Client: Which surface of the target, the Magnetococcus protein Plasmid stabilization system, does this nanobody cover? Here are the two chains, each numbered sequentially from its first residue.

Target sequence: MKPAVFTPQGRRDLQGAAKDLGNENPMAARALREAIKKATRLLGEYPFAGQERTDITSRDVRFLVVHGFEYVIVYDPYPSPAEIQRVLHTKRDLNAILDEDH

Starting binder sequence: QVQLQESGGGLVQPGGSLRLSCAASGSSFSKSTMGWYRQAPGKQREQVATISSRGRTIYADSVKGRFTISRDNAKNTVYLQMNSLKPEDTAVYYCNAVLSRGGEYDILSWGQGTQVTVSS

A model of the two together, with the target as the first chain:
């Protein structure tokens, strides 16, 4: 099964998250990239592993917490392979951010 | 904590139909994502179809239009209706259950498998 892929914005999000973590702790940036890579393989095998959050957005997307980090993957499970649209810090206003993507 | 039992496999001619069943025991079925996977000899296991707790579905491209996944939460059972079967559908078919809570997930169980053989 093919791992999930990133949109251009999702790739930029990952790069920004890794840079932000790396400014304080280079080992954390590497660990984030490894956790995300594992998540892409997971979503390839289990596209519905993430959670629907209709309280946050009306978009037909799912949310997967990045284990060990304060980041969430926002992804579309229906394409083959599944498509990671955003990688966002959990303390940001996720509703506002996802509304801007319209 | 959940046990899965597949049934309905067998030998069928090309173009034929089979209906697979996967009966679950345990308390989490209605909240679980259920999936059918298959493995042919010498190949890696592949996703065939998956159905969310709310009934949303995903199919492998190779089975779209021929296979239908469905669930009956009252009977704790997931089904795979397989129509227009081809020799390349020959495999052991497995069901599984995945639970997602708070944005994290847990793979609850795999079944033992049921053999499907499509041969003239």
């Amino acid at each position: 099964m093919k791992p999930a892929v990133f949109t251009p914005q999702g790739r930029r999000d990952l790069q920004g998250a890794a840079k932000d973590l790396g400014n304080e702790n280079p080992m954390a940036a590497r660990a984030l990239r490894e956790a995300i890579k594992k998540a892409t393989r997971l979503l390839g095998e289990y596209p519905f592993a993430g959670q629907e959050r209709t309280d946050i957005t009306s978009r037909d997307v799912r949310f997967l917490v990045v284990h060990g980090f304060e980041y969430v993957i926002v992804y579309d499970p229906y394409p083959s392979p599944a498509e990671i649209q955003r990688v966002l810090h959990t303390k940001r206003d996720l509703n506002a951010i996802l509304d801007e993507d319209h | 904590q959940v046990q899965l039992q597949e049934s309905g496999g067998g030998l069928v001619q090309p173009g034929g139909s089979l209906r697979l069943s996967c009966a679950a025991s345990g308390s989490s079925f209605s909240k679980s994502t259920m999936g059918w996977y298959r493995q042919a000899p010498g190949k890696q296991r592949e996703q065939v179809a998956t159905i969310s707790s709310r009934g949303r579905t995903i199919y492998a491209d190779s089975v779209k239009g021929r296979f239908t996944i469905s669930r009956d939460n009252a009977k704790n059972t997931v089904y795979l209706q397989m129509n227009s079967l081809k020799p390349e559908d020959t495999a052991v078919y497995y069901c599984n259950a995945v639970l997602s809570r708070g944005g994290e997930y847990d793979i609850l169980s795999w079944g033992q498998g049921t053999q499907v053989t499509v041969s003239s």

Consultant: It covers mainly the target's loop from Y46 to E52, with F48 at the centre. Around that lie M1, the helix residues L42 and E45, the strand residue V65, and a edge formed by D60, P77 and Y78. On the binder, I58 in CDR2 packs on P47, F48, P77 and Y78. R45, R54 and R56 form salt bridges with the target's E45, E52 and D60. In CDR3, V98 and I107 pack on Y46, Y105 packs on L42 and A49, and G103 pairs backbone to backbone with V65. The structures are computed, not measured, and the binding effects, however plausible, are likewise only predictions.

Client: Suppose someone swapped in T33I in CDR1, R56L and I58L in CDR2, and I107T in CDR3. Would that be a predicted upgrade for binding?

Consultant: No, a large predicted downgrade, so the baseline stays as it is. R56 had a salt bridge with the target's D60 and a hydrogen bond to Y78, and I58 packed on four target residues. The mutated binder has no dependable modelled placement. Leucine at 56 cannot replace arginine's charge, which probably hurts, but the four mutations can't be separated.

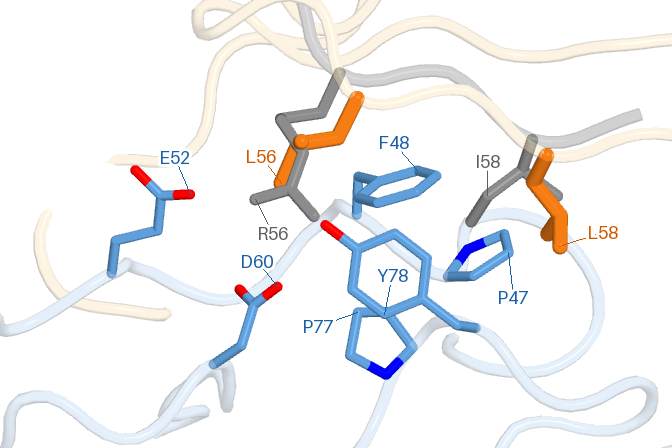
Close-up of R56L and I58L near the target's P47, F48, E52, D60, P77 and Y78, with the old side chains gray, the new ones orange and the target's residues blue. In every panel, a dashed line is a polar contact in that particular model; only those that persist from model to model count as bonds in the text.

Client: Does the set T33R, S52T, I58L and N96S make this a weaker predicted binder of the target?

Consultant: Yes, far weaker by prediction, and none of it is kept. T33, S52 and I58 all packed on the target's F48, while N96 only grazed Y46. None of those contacts can be relied on in the new model. One plausible problem is R33, which brings bulk and charge to a spot facing an aromatic ring, though the blame can't be assigned.

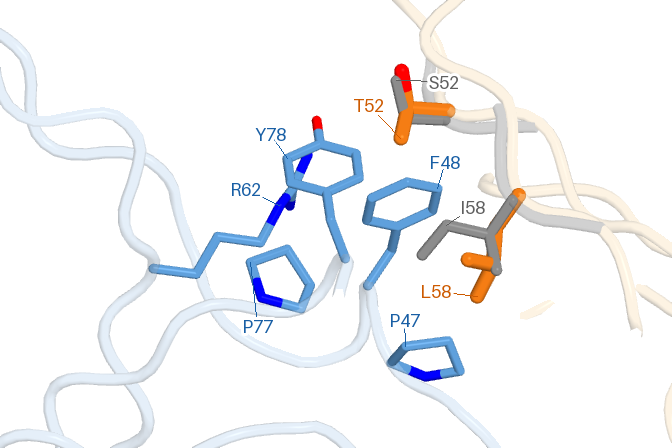
S52T and I58L, laid onto the earlier design's pose, near the target's P47, F48, R62, P77 and Y78.

Client: True or false: with R54Y in CDR2 and G102Y, G103H and E104T in CDR3, the binder is no longer predicted to bind as well as the baseline.

Consultant: True; it is predicted to bind much less well, so the baseline is unchanged. R54 made a salt bridge with the target's E52, and G103 made backbone hydrogen bonds to Q51 and V65. With the mutations, the model gives no trustworthy interface. Two glycines become bulky residues where the chains run close, so crowding is a reasonable suspicion.

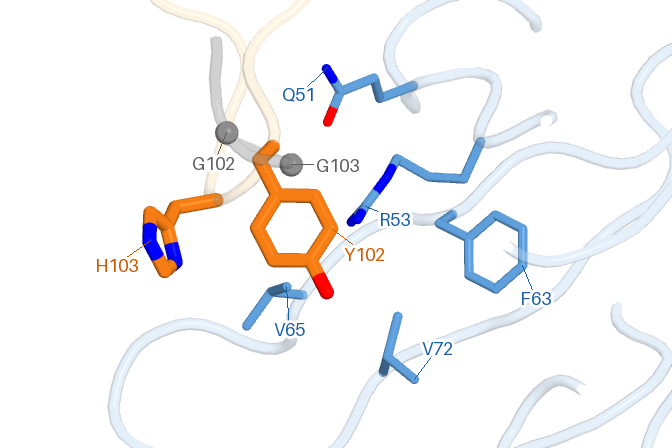
G102Y and G103H near the target's Q51, R53, F63, V65 and V72.

Client: Suppose someone swapped in R54G and I58P in CDR2, with V98N and I107L in CDR3. Is an upgrade expected?

Consultant: No, a steep downgrade is predicted, and the step is dropped. I58 filled the space between P47, F48, P77 and Y78 on the target; V98 and I107 packed on Y46; R54 paired with E52. No reliable set of contacts replaces these. Glycine removes a charge and asparagine puts a polar group against an aromatic ring, so several losses may add up.

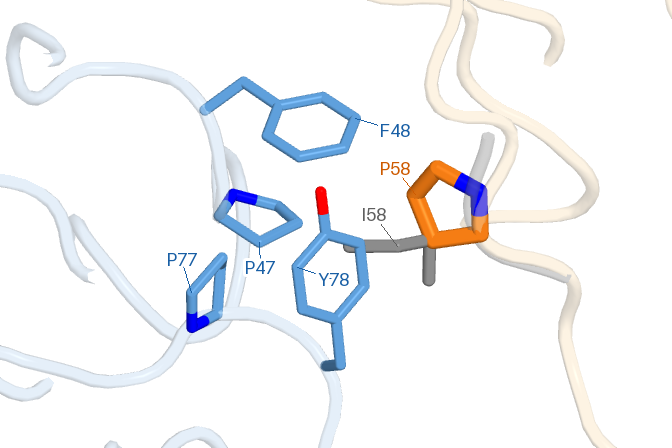
I58P, laid onto the earlier design's pose, near the target's P47, F48, P77 and Y78.

Client: Does pairing R54Y with G103M make this a weaker binder, according to the predictions?

Consultant: Yes, much weaker as predicted, so neither mutation is carried forward. The baseline has R54's salt bridge with the target's E52 and G103's backbone bonds to Q51 and V65; the altered design has no interface the model is sure of. Methionine's long side chain may not fit where glycine had none, but this pair alone can't show which mutation matters.

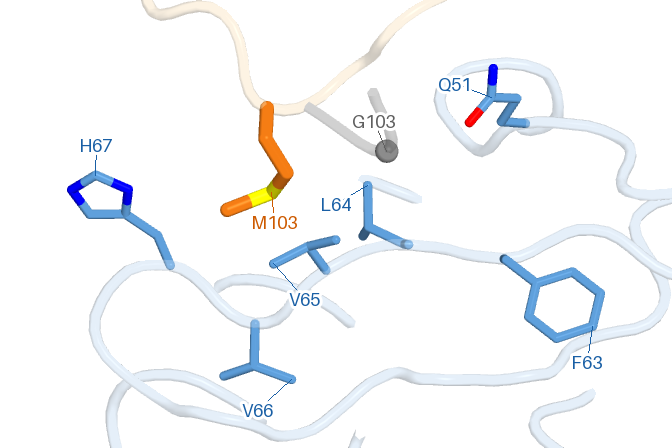
G103M, laid onto the earlier design's pose, near the target's Q51, F63, L64, V65, V66 and H67.

Client: True or false: with T33R in CDR1 and T50S in CDR2, the binder is no longer expected to bind as well as the baseline.

Consultant: True; the predicted loss is large, and both threonines stay. Each packed on the target's F48, and neither replacement has a dependable modelled contact. Serine is only slightly smaller than threonine, so the bulky, charged arginine is the likelier culprit, though that remains an inference.

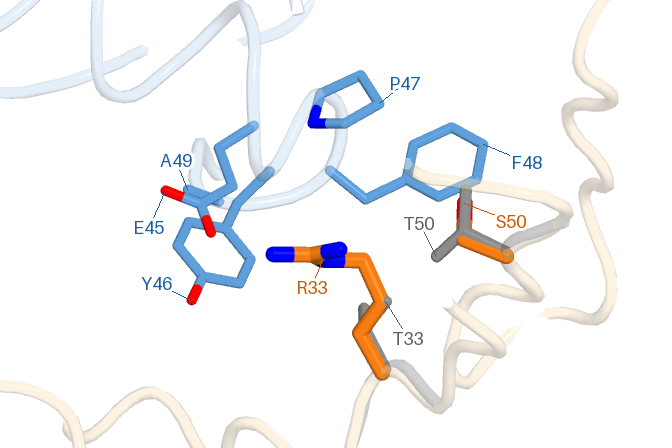
T33R and T50S, laid onto the earlier design's pose, near the target's E45, Y46, P47, F48 and A49.

Client: Suppose someone swapped in I58E alone, in CDR2. Would that be a predicted upgrade?

Consultant: No, a large predicted downgrade, and here one mutation carries all of it. I58 packed on the target's P47, F48, P77 and Y78, and with E58 the model no longer settles on a convincing interface. The likely reason is that a negative charge suits this greasy patch badly.

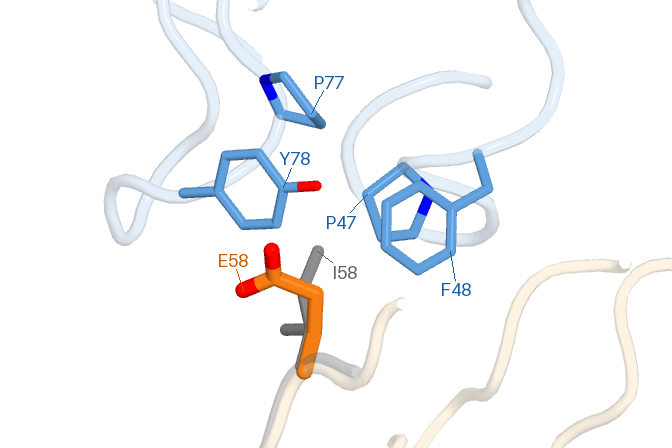
I58E, laid onto the earlier design's pose, near the target's P47, F48, P77 and Y78.

Client: Does G103I, by itself in CDR3, make this a weaker predicted binder of the target?

Consultant: Yes, plainly weaker by prediction, so G103 remains. The glycine's backbone bonds to the target's Q51 and V65 give way to side-chain packing on V65. Nearby, Y105 loses A49 and I107 loses Y46, while L108 gains Y46. The added bulk probably disturbs the loop's fit.

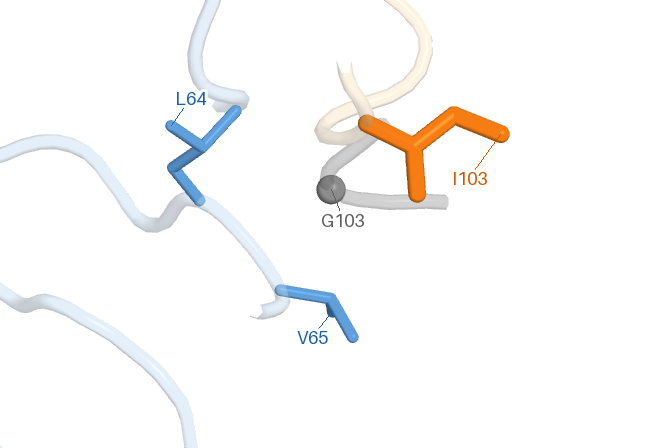
G103I near the target's L64 and V65, with the earlier binder laid onto the new pose.

Client: True or false: with I51M in CDR2 and Y105F in CDR3, the binder is no longer predicted to bind as well as the baseline.

Consultant: False; it is predicted to bind better, and both mutations join the baseline. Residue 51 only skims the target's F48 before and after. At 105, tyrosine packed on L42 and A49; phenylalanine packs on those plus Y46 and L64. Losing a polar hydroxyl may suit this mostly greasy pocket, though the two mutations weren't separated.

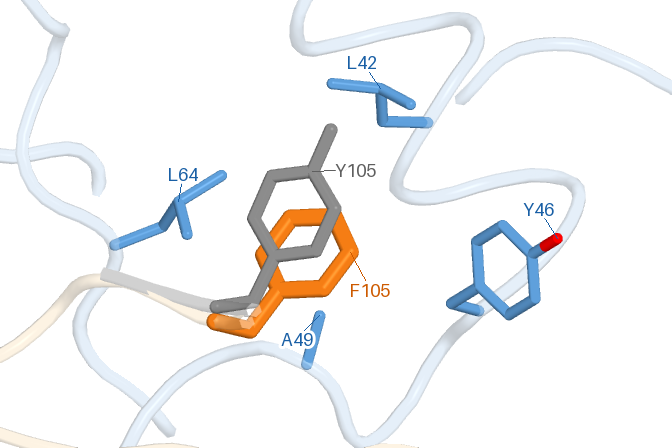
Y105F near the target's L42, Y46, A49 and L64.

Client: Suppose someone swapped in S52R in CDR2 and F105I in CDR3. Would the predictions call that an upgrade?

Consultant: No, a large downgrade is predicted, and the baseline keeps S52 and F105. S52 packed on the target's F48, and F105 on L42, Y46, A49 and L64. Neither new residue has a trustworthy contact. Isoleucine is greasy but lacks the aromatic ring, while R52 adds bulk and charge; either could be responsible.

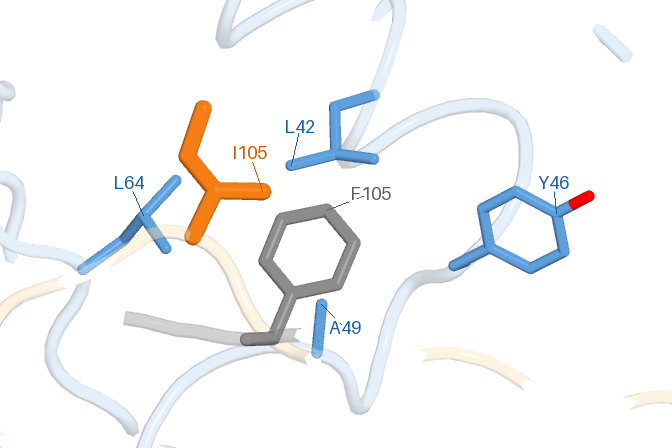
F105I near the target's L42, Y46, A49 and L64.

Client: Does combining I58N in CDR2 with S100F in CDR3 make this a weaker predicted binder?

Consultant: Yes, far weaker as predicted, so both are rejected. I58 packed on the target's P47, F48, P77 and Y78, and the side chain of S100 hydrogen-bonded to the backbone of F48 and A49. The new model supports neither interaction. Polar asparagine is a poor match for the greasy patch, and phenylalanine can't make serine's hydrogen bond, so both may contribute.

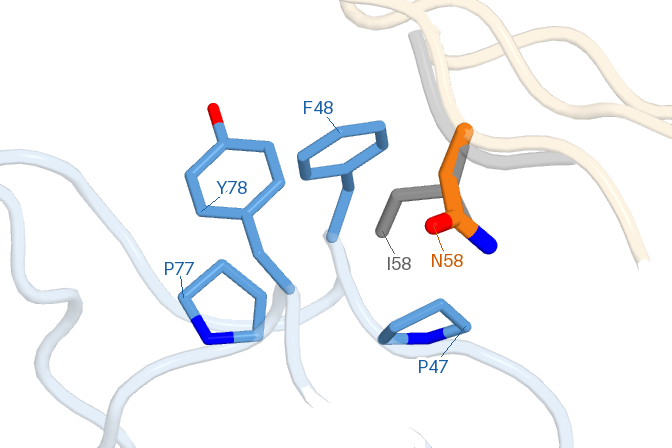
I58N, laid onto the earlier design's pose, near the target's P47, F48, P77 and Y78.

Client: True or false: with the milder pair I58V and S100T, the binder is no longer expected to bind as well as the baseline.

Consultant: True; even this pair is predicted to bind much less well, and it goes no further. The same contacts are at stake: I58's packing on four target residues and S100's hydrogen bonds to the F48 and A49 backbone. Neither is dependable in the new model. Valine is smaller than isoleucine and threonine bulkier than serine, but such small changes don't obviously explain so large a drop.

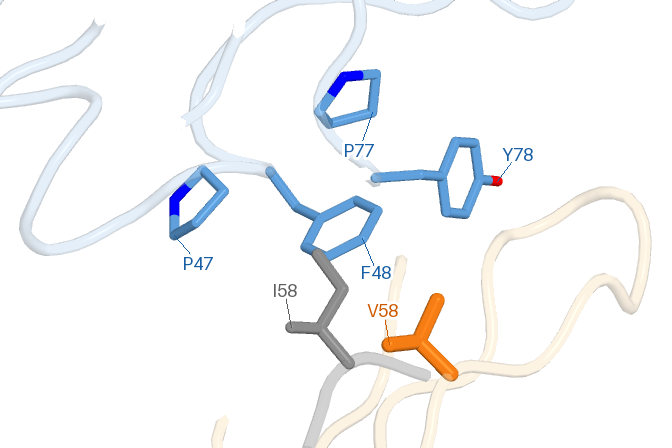
I58V near the target's P47, F48, P77 and Y78.

Client: Suppose someone swapped in I58V with R101A, the latter in CDR3. Is that a predicted upgrade?

Consultant: No, a clear predicted downgrade, so I58 and R101 stay. V58 keeps F48 and Y78 on the target but loses P47 and P77, as a smaller side chain might. Residue 101 has no steady target contact either way. The whole pose also shifts: R45 loses its salt bridge with E45, while T33, S52 and S53 gain hydrogen bonds to R62, Y78 and E52.

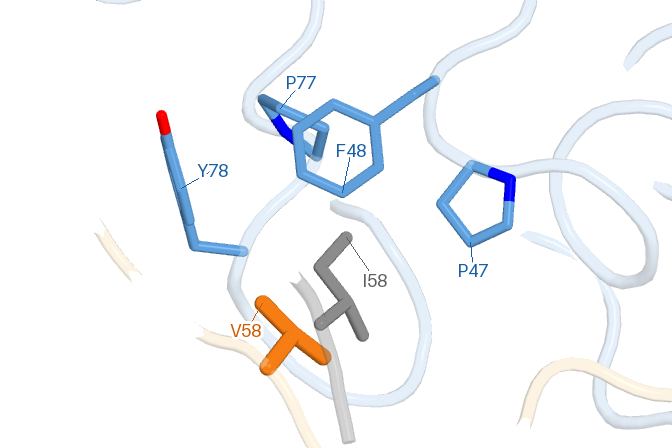
I58V near the target's P47, F48, P77 and Y78.

Client: Does T33V alone, in CDR1, make this a weaker predicted binder of the target?

Consultant: Yes, weaker by prediction, and T33 stays in the baseline. Yet threonine and valine both pack on the target's F48, and the two are similar in size. The listed contacts don't explain the drop.

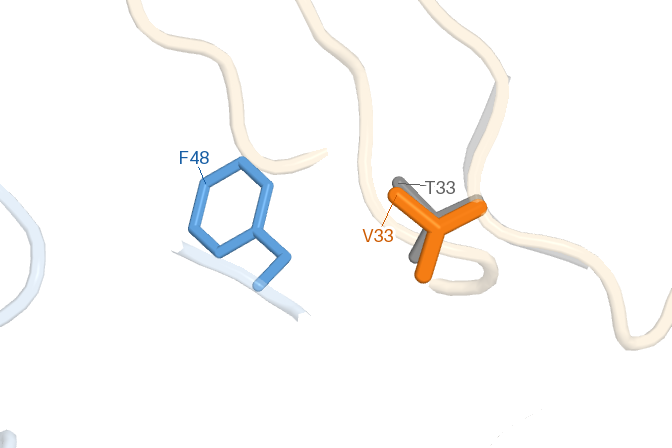
T33V near the target's F48.

Client: True or false: with I58M in CDR2 and N96D, S100D and E104M in CDR3, the binder is no longer predicted to bind as well as the baseline.

Consultant: True; a large loss is predicted, and the set is discarded. I58's packing and S100's hydrogen bonds to the target's F48 and A49 backbone were the main contacts involved; N96 and E104 sat at the margins. None survives in a form the model supports. Methionine is greasy but more flexible than isoleucine, which may matter, though four mutations together hide the cause.

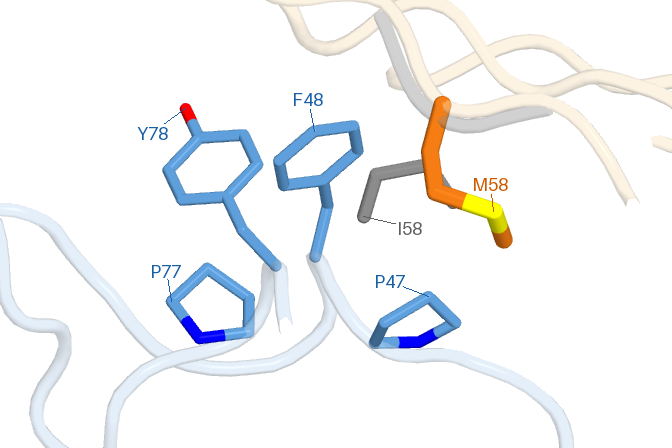
I58M, laid onto the earlier design's pose, near the target's P47, F48, P77 and Y78.

Client: Suppose someone swapped in V98Y alone, in CDR3. Would that be an upgrade for predicted binding?

Consultant: Yes, a predicted upgrade, and Y98 enters the baseline. V98 packed only on the target's Y46. Y98 packs on Y46 and F48, and its side chain hydrogen-bonds to the F48 backbone. A larger aromatic residue with a polar tip plausibly suits this spot. The gain comes even though G103's backbone bonds to Q51 and V65 drop out of this model.

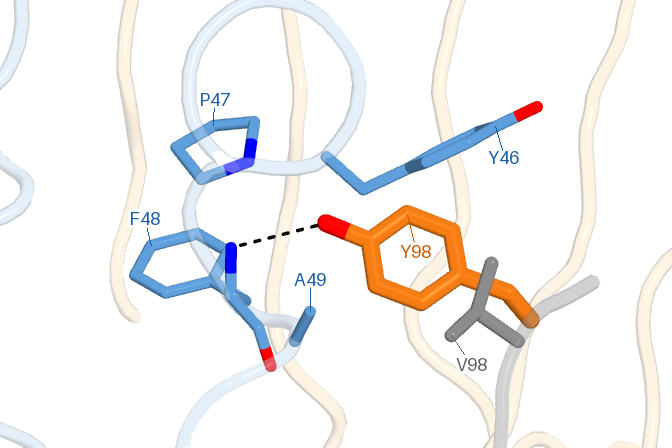
V98Y near the target's Y46, P47, F48 and A49.

Client: Does the set S28G and T33V in CDR1, M51I in CDR2 and D106E in CDR3 make this a weaker predicted binder?

Consultant: No, a stronger one by prediction, and all four are carried forward, returning position 51 to its starting isoleucine. V33 still packs on the target's F48, residue 51 still just skims it, and 28 and 106 have no steady contact. Elsewhere T50 gains P47 and Y98 gains A49, while Y37 trades M1 for Y46. T33V lost when tried alone, before Y98 was present, so its effect may depend on its surroundings; the contacts don't settle what drives the gain.

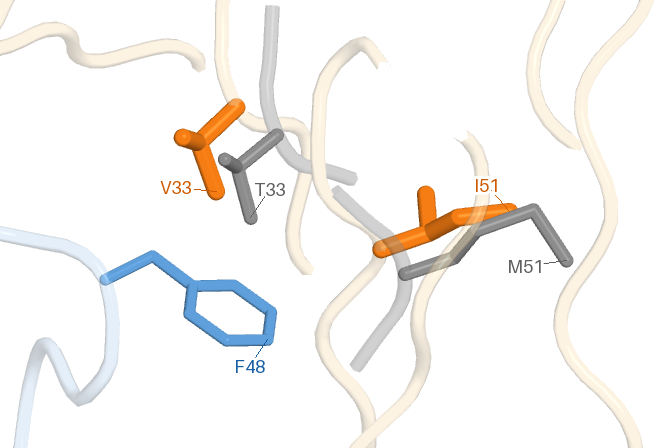
T33V and M51I near the target's F48.

Client: True or false: with R54Y alone, the binder is no longer predicted to bind as well as the baseline.

Consultant: False; it is predicted to bind about as well, so the baseline keeps R54. The arginine's salt bridge with the target's E52 becomes a hydrogen bond and packing on the same residue. Tyrosine's polar, aromatic side chain apparently compensates for the lost charge.

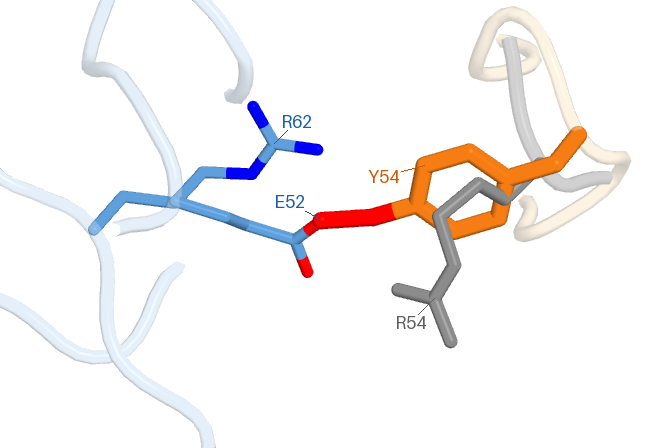
R54Y near the target's E52 and R62.

Client: Suppose someone swapped in R56G in CDR2 and F105Y in CDR3. Would that be a predicted upgrade?

Consultant: No, a predicted downgrade, and neither is kept. R56 had a salt bridge with the target's D60 and both a hydrogen bond and packing on Y78; G56 merely brushes F48 and Y78. Y105 packs on the same L42, Y46 and A49 as F105 did. The lost arginine contacts are the likelier reason, though the mutations came as a pair.

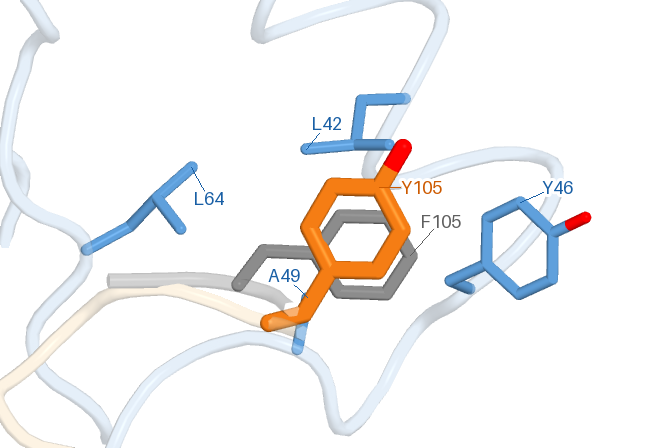
F105Y near the target's L42, Y46, A49 and L64.

Client: So which design is the overall best, and how does it differ from the start?

Consultant: It is the baseline with S28G, T33V, V98Y, Y105F and D106E, predicted to bind far better than the start.

Final binder sequence: QVQLQESGGGLVQPGGSLRLSCAASGSGFSKSVMGWYRQAPGKQREQVATISSRGRTIYADSVKGRFTISRDNAKNTVYLQMNSLKPEDTAVYYCNAYLSRGGEFEILSWGQGTQVTVSS

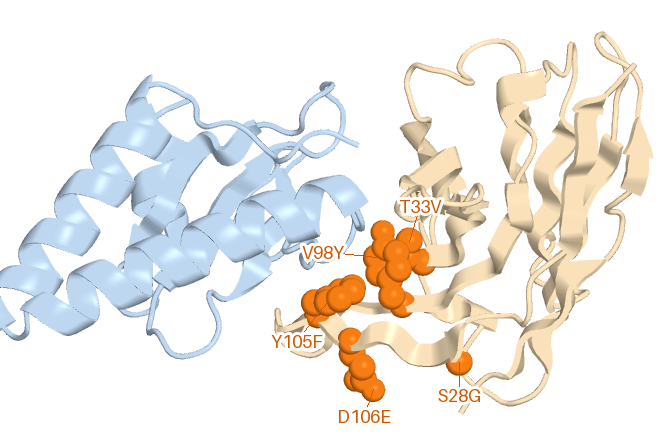
The whole final complex, with the target pale blue, the binder pale orange, and the side chains that differ from the start shown as orange spheres.

Client: What does this target want from a binder?

Consultant: The predictions favor a greasy, well-shaped CDR2 residue against P47, F48, P77 and Y78. Isoleucine at 58 is the safest choice: glutamate alone is predicted to cost a lot, and every other replacement tried there lost, though always in company. Around the target's Y46 and F48, they favor tyrosine at 98, the clearest single gain, and an aromatic residue at 105, with phenylalanine looking better than tyrosine but never tested alone.

For charge, keep R56 facing D60 and Y78; leucine and glycine there appeared only in losing sets. Position 54 needs a partner for E52, and arginine or tyrosine serves about equally. R45 pairs with E45 but was never varied.

Keep G103 without a side chain: isoleucine alone is predicted to hurt, and histidine and methionine appeared in losing sets. Serine at 100 also looks worth keeping, with the same doubt about mixed sets. At 33, small residues fit against F48, but the value of valine seems to depend on its surroundings. Above all, avoid charge in the greasy patch and bulk where the backbones meet.